The target is a MerR family transcriptional regulator from Actinomycetes.

Target sequence: MVDGHMQIGEVAERCGLSLRTIRYYEEVGLVAPSARSQGGFRLYTEADLRRLTVIKRMKPLGLQLEEMRELLELLSREPTELTARERERLRDFQGKADEQCDRLRTRLRTAEEFADTLHDRLSG

Starting nanobody sequence: QLQLQESGPGLVKPSETLSLTCTVSGGSILIKNYNWGWIRQPPGKGLEWIGEIDYSESTLYNPSLENRVTISVDTSKNQFSLKLSSVTAADTAVYYCARISDERSPWSEADVRGQGTLVTVSS

In silico complex, binder last:
């Protein structure tokens, strides 16, 4: 990190997103770098990293871009600043997250069963 | 020795769904540092990225195609697939499946690509 800015490689490492994913989010207008160097390299701030980290955390929800924009905006405000309708919208997203957690638990059980099968085959 | 092979119909009628499968041999599609994607080349035009899927089944799609594209994996068959709905003649192209490295090289091409399959959209 130089001058309080990070290039895309450091951002990817720190937030756990691929370079391709970060460039995708710039292309679609979800998170853009705060600046460009004289050589044209993307420069990100700590605030940009925080936004990308929030986006990383929502990826398991499988949201379309417009939903991601909406959720990111809702999460940027304090809960007391939201209207009742906006809070109900957050509950809708909470429901989606709970459903995804259930699906992941099912997948985990399946993977563990197969891992046990392999363990049994090799422990003989 | 990783190899990718596209399969699927070469002719699709307008308004129907184009469906292609990529069979991966010589390696597993569950490798974390790679994305599995689809690229196409319309006649006389350059390559157009369609989308990709990672090991966690998270997808990225070309925004111009997002509402028509689904990419999925079948880990039991070591395959991934493309469905493109509501096709028109503009979707006629050579379609390639690809493995795309996540090594943070900007603008890098796919590191392994299939031979490509021509799909023609015609009545």
């Amino acid at each position: 990190m130089v001058d309080g800015h990070m290039q895309i490689g450091e951002v990817a490492e720190r937030c756990g997103l691929s370079l391709r994913t970060i460039r995708y989010y710039e292309e679609v207008g979800l998170v853009a770098p705060s600046a460009r160097s004289q050589g044209g390299f993307r420069l990100y701030t700590e605030a940009d990293l925080r936004r990308l980290t929030v986006i990383k955390r929502m990826k398991p929800l499988g949201l379309q871009l417009e939903e991601m924009r909406e959720l990111l905006e809702l999460l940027s405000r304090e809960p007391t600043e939201l209207t009742a309708r906006e809070r109900e919208r957050l509950r809708d997203f909470q429901g989606k997250a709970d459903e995804q957690c259930d699906r992941l638990r099912t997948r985990l059980r399946t993977a563990e069963e197969f891992a046990d099968t392999l363990h049994d085959r090799l422990s003989g | 020795q990783l190899q990718l092979q596209e399969s699927g119909p070469g002719l699709v009628k307008p308004s129907e769904t184009l469906s292609l499968t990529c069979t991966v041999s010589g390696g597993s599609i569950l490798i974390k540092n790679y994305n599995w994607g689809w690229i196409r080349q319309p006649p006389g035009k350059g390559l157009e990225w369609i989308g990709e899927i990672d090991y966690s089944e998270s997808t990225l799609y070309n925004p111009s195609l997002e509402n028509r594209v689904t990419i999925s994996v079948d880990t039991s068959k070591n395959q991934f697939s493309l469905k493109l709905s509501s096709v028109t003649a503009a979707d006629t192209a050579v379609y390639y499946c690809a493995r795309i490295s996540d090594e943070r090289s900007p603008w890098s091409e796919a590191d392994v690509r299939g031979q490509g399959t021509l799909v023609t959209v015609s009545s």

Every structure and binding outcome here is a computed prediction, not a measurement.

## Mutant 1: S105W

Binder S105 lies in CDR3, and its contacts are unknown because the starting complex cannot be modelled reliably. If S105W were the only difference, would predicted binding remain the same?

No, it would increase. The binder now takes a defined position with W105 against target R23, plausibly because a broad ring suits arginine's long side chain. This mutant becomes the parent sequence, the basis for subsequent substitutions and comparisons.

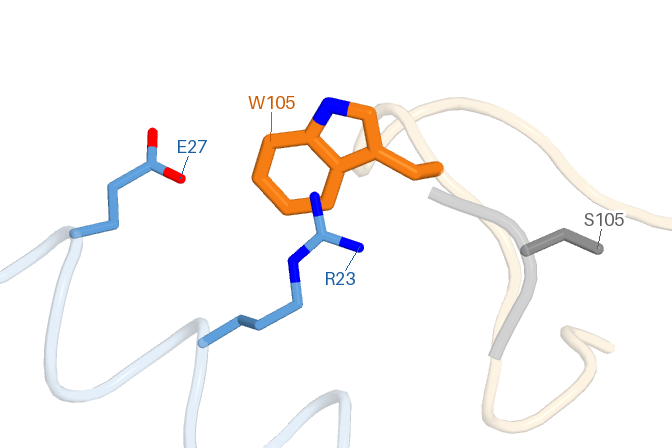
S105W, with the old binder overlaid on the new pose: old side chain gray, new one orange, and target R23 and E27 blue. Only one of the repeated predictions is pictured each time, with dashes for its possible hydrogen bonds; the discussion ignores those that don't recur across predictions.

## Mutant 2: R104W+W105S

In CDR3, the backbone of R104 hydrogen-bonds to target R20, while W105 rests on target R23. Is R104W+W105S predicted to bind more tightly or more loosely than the parent sequence?

Far more loosely, with no reliable binding mode. A tryptophan at 104 apparently cannot replace the one at 105, though the two substitutions' effects cannot be separated.

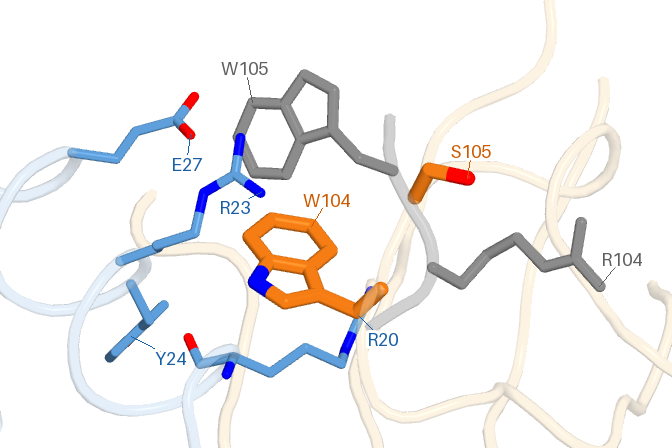
R104W+W105S overlaid on the parent pose, beside target R20, R23, Y24 and E27.

## Mutant 3: L60Y

L60 in CDR2 sits against target T21 and Y24. Does the L60Y mutant hold the target more tightly?

Seemingly not; its predicted grip loosens sharply, and its placement becomes uncertain. A space that suits leucine may be too tight for tyrosine's larger, hydroxyl-bearing ring.

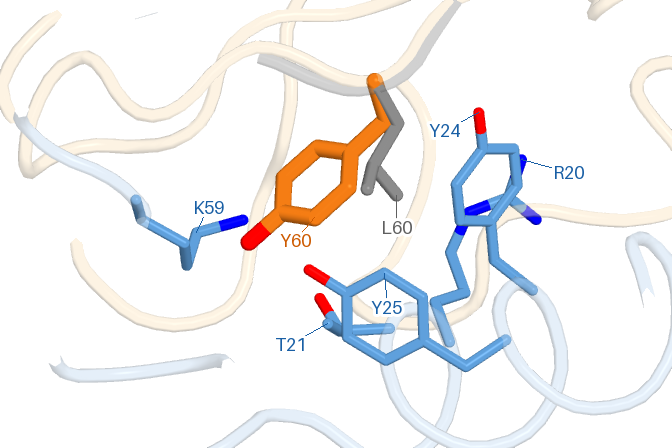
L60Y overlaid on the parent pose, near target T21, Y24 and Y25.

## Mutant 4: W105E

W105E replaces the CDR3 ring lying on target R23 with an acid. Is the prediction better, worse or a tie?

A tie, so the parent sequence keeps W105. The backbone of E105 hydrogen-bonds to target R23. That bond, perhaps helped by opposite charges, may offset the lost packing.

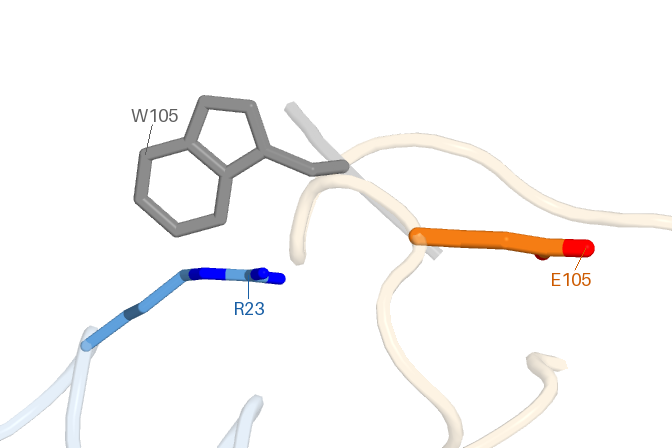
W105E beside target R23, with the old binder overlaid on the new pose.

## Mutant 5: S58W

S58 in CDR2 hydrogen-bonds to target K59. If S58W were made, would binding suffer?

No, predicted binding would improve. W58 gives up that bond but nestles among target L17, T21, Y25, K56 and K59. Its ring probably covers nonpolar surface that serine cannot reach, including the lysines' hydrocarbon stems. This mutant becomes the parent sequence.

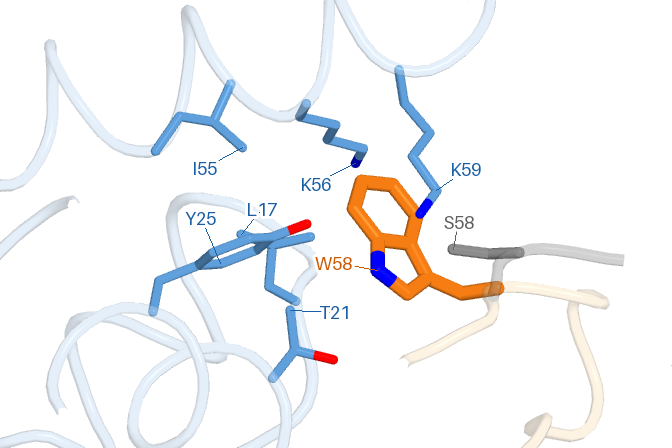
S58W among target L17, T21, Y25, I55, K56 and K59.

## Mutant 6: W58S+D102L

Binder W58 covers the patch around target Y25, and D102 in CDR3 contacts target L19. With W58S+D102L, would predicted binding stay the same?

No, it would fall steeply, leaving no dependable model of the complex. Uncovering the patch probably contributes, but the cost of D102L is not isolated.

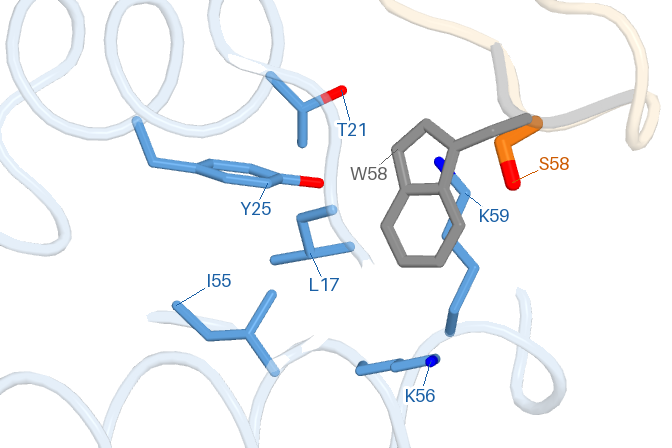
W58S overlaid on the parent pose, near target L17, Y25 and K59.

## Mutant 7: W58H+L60Y

In CDR2, W58 lies on the target's Y25 patch and L60 meets target T21 and Y24. Should we expect W58H+L60Y to bind more tightly or more loosely?

Much more loosely, according to the prediction, and no clear pose emerges. L60Y is already very damaging alone, so this says little about whether the smaller, more polar histidine could serve at 58.

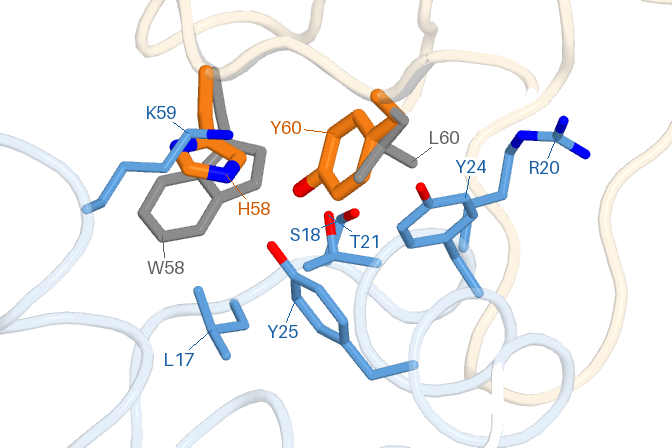
W58H+L60Y overlaid on the parent pose, near target T21, Y24, Y25 and K59.

## Mutant 8: D102L+W105A

Binder D102 contacts target L19, while W105 in this parent sequence only grazes target R20 and E27. Does D102L+W105A hold on more tightly?

Seemingly not; its computed grip is far weaker, and it cannot be placed reliably. Leucine removes a negative charge near the target's arginines, and alanine removes bulk. Either loss could matter.

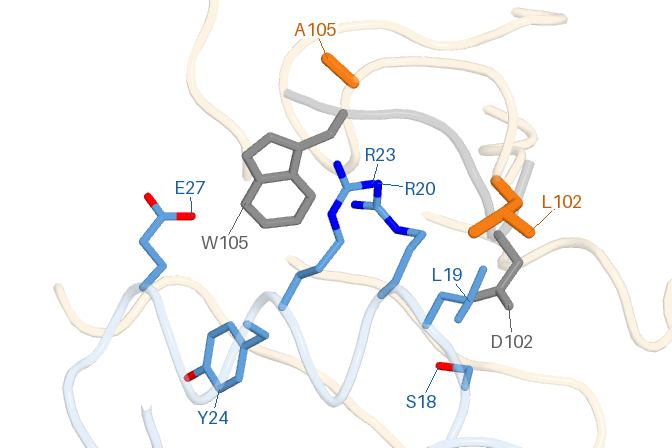
D102L+W105A overlaid on the parent pose, near target L19, R20, R23 and E27.

## Mutant 9: D102F+R104Y

D102F+R104Y puts aromatic rings into CDR3, where D102 meets target L19 and the R104 backbone bonds to target R20. Better, worse or a tie?

Far worse in the prediction, with no trustworthy pose. The rings may crowd the loop against the start of the target helix, but neither can be blamed individually.

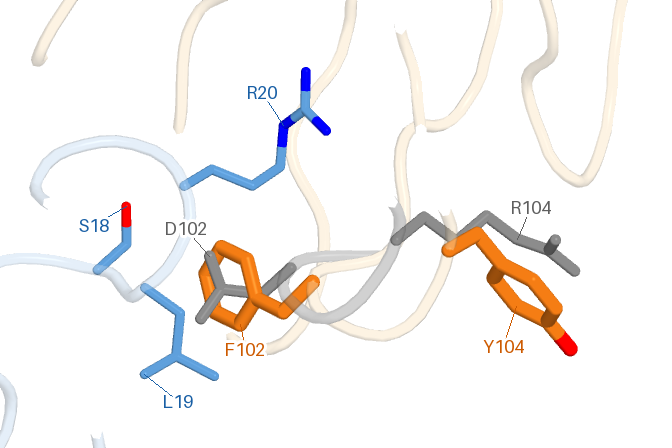
D102F+R104Y overlaid on the parent pose, beside target S18, L19 and R20.

## Mutant 10: W105S

Binder W105 makes only glancing contact with target R20 and E27. Would binding suffer with W105S?

Yes, it is predicted to. S105 has no persistent target contact. Such light contacts hardly explain the loss, but since glutamate matches tryptophan in mutant 4, a longer side chain may help support this loop.

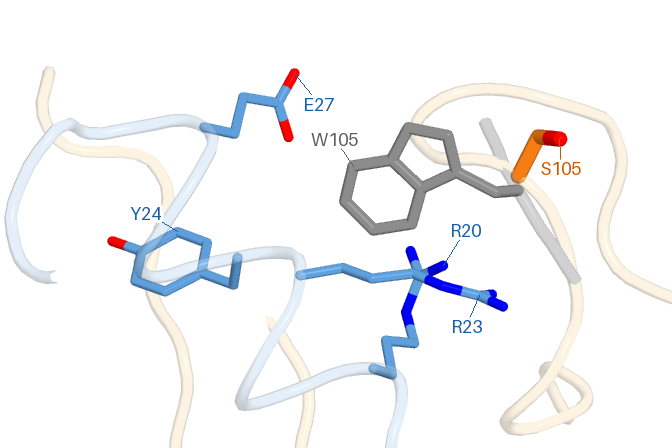
W105S near target R20, R23, Y24 and E27.

## Mutant 11: P106S+S108T

Neither P106 nor S108 in CDR3 consistently touches the target. If P106S+S108T were the only change, would predicted binding remain the same?

No, it would increase. The S106 backbone hydrogen-bonds to target R20, while T108 still lacks a steady contact. Nearby, binder R104 gains a backbone hydrogen bond to target R23, and binder W107 gains packing and a hydrogen bond with target E27.

Replacing proline frees the backbone and may let the loop settle closer, although a contribution from S108T cannot be excluded. Both substitutions enter the parent sequence.

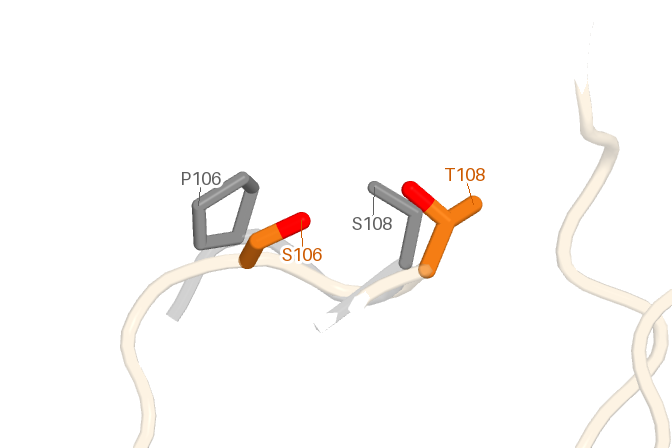
P106S+S108T, with no target residue close enough to be drawn.

## Mutant 12: W107I

W107 in CDR3 lies against target R20, Y24 and E27, hydrogen-bonding to the last. Is W107I modelled as binding more tightly or more loosely?

Far more loosely. I107 merely brushes target R20 and E27, and binder S106 loses its backbone bond to target R20. Isoleucine is hydrophobic too, so the site probably needs tryptophan's broad face or its ring NH.

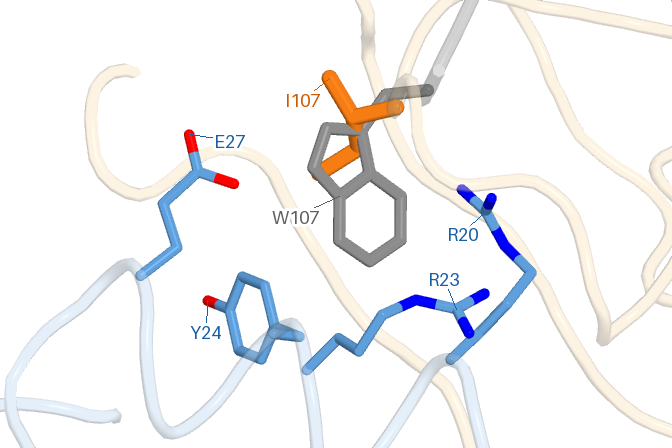
W107I beside target R20, R23, Y24 and E27.

## Mutant 13: S101N+W107S

In CDR3, S101 skims target R20, while W107 spans target R20, Y24 and E27. Does S101N+W107S grip more tightly?

Seemingly not; the predicted grip loosens. Both new residues only graze target R20, and backbone bonds from binder R104 to target R23 and binder S106 to target R20 disappear. Losing the ring is the likely cause, though S101N is not tested alone. Binder E52 and L60 gain contact with target R20, perhaps cushioning the loss.

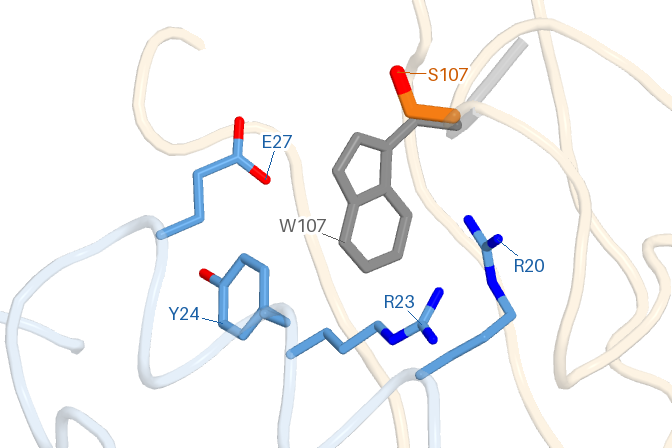
W107S beside target R20, R23, Y24 and E27.

## Mutant 14: D102Y

Binder D102 now sits against target S18 and L19 and hydrogen-bonds to the backbone of target L19 and R20. Is D102Y better, worse or a tie?

It is predicted to be far worse, with no credible pose. Aspartate is well suited to capping the exposed backbone NH groups at the start of a helix. Bulky, uncharged tyrosine probably cannot do this, which also fits the poor results of mutants containing D102L or D102F.

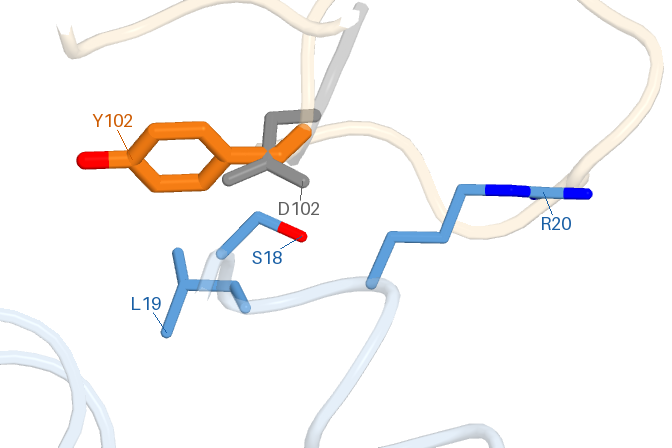
D102Y overlaid on the parent pose, beside target S18, L19 and R20.

## Mutant 15: N35D+S106A

N35 in CDR1 lightly touches target S18 and R20, and the binder's S106 backbone bonds to that same arginine. Would N35D+S106A hurt binding?

Yes, predicted binding would suffer badly, and the binder's position becomes uncertain. The contacts do not explain this: alanine retains the backbone groups, and an acid near arginine might seem favorable.

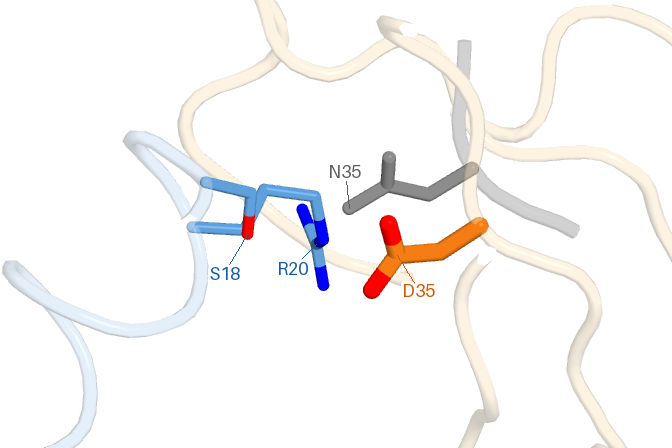
N35D near target S18 and R20.

## Mutant 16: W107Q

Binder W107 covers target R20 and Y24 and donates a hydrogen bond to target E27. With W107Q alone, would predicted binding stay the same?

No, it would decrease. Q107 only brushes target R20 and Y24, and binder framework residues P63 and E66 lose their packing against target L65. Glutamine can donate hydrogen bonds, but apparently lacks the reach and flat surface needed here.

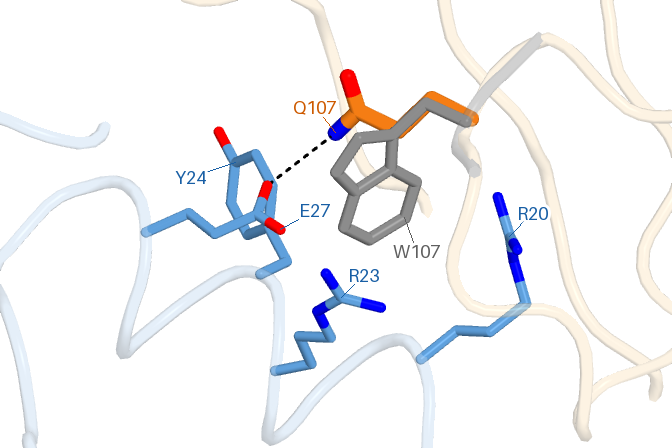
W107Q beside target R20, R23, Y24 and E27.

## Mutant 17: D54N+Y61F

In CDR2, D54 grazes target S18 and T21, and the Y61 backbone hydrogen-bonds to target Y24. Is D54N+Y61F predicted to bind more tightly or more loosely?

More tightly, and both substitutions are kept. N54 lightly touches target S18, F61 preserves the backbone bond, and binder D102 gains a hydrogen bond to target S18. Removing the charge at 54 may help D102 settle there, but the credit cannot be divided between the substitutions.

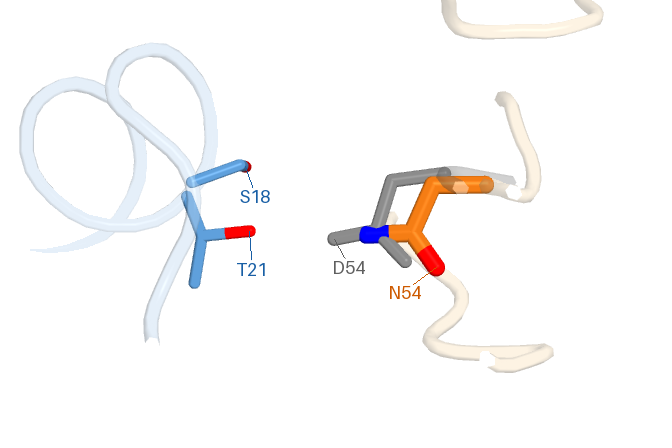
D54N near target S18 and T21.

## What the predictions favor

The best design is mutant 17, which carries D54N+S58W+Y61F+S105W+P106S+S108T. It is predicted to bind far better than the start, through a confidently modelled interface.

Final sequence: QLQLQESGPGLVKPSETLSLTCTVSGGSILIKNYNWGWIRQPPGKGLEWIGEINYSEWTLFNPSLENRVTISVDTSKNQFSLKLSSVTAADTAVYYCARISDERWSWTEADVRGQGTLVTVSS

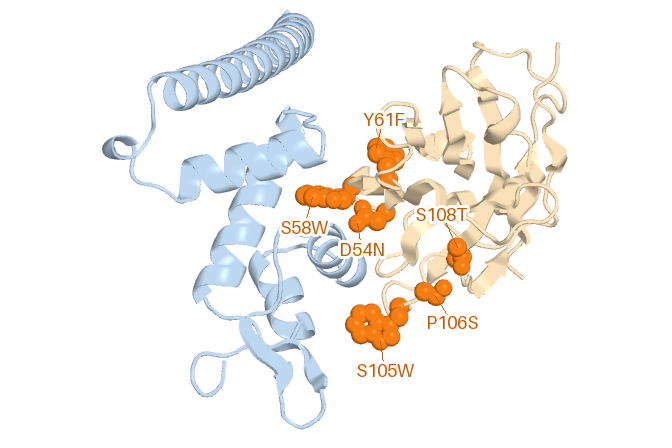
The final complex, with the target pale blue, the binder pale orange and side chains that differ from the start as orange spheres.

In the binder's CDR2, the predictions favor tryptophan at 58 to cover the patch around target Y25, and leucine at 60 against target T21 and Y24. In CDR3, they favor aspartate at 102 to cap the target helix at L19 and R20, and tryptophan at 107 to span target R20, Y24 and E27. Binder position 105 prefers tryptophan to serine, though glutamate does about as well in an earlier parent sequence.

Backbone hydrogen bonds from binder T59, F61, R104 and S106 support these anchors, as does a salt bridge from binder E52 to target R20. The framework adds W49 against target Y24, and P63 and E66 against target L65. P106S+S108T and D54N+Y61F are each favored as a pair.

The predictions disfavor serine at binder positions 58 and 105, tyrosine at 60, bulky uncharged residues at 102, smaller side chains at 107, and the combination N35D+S106A.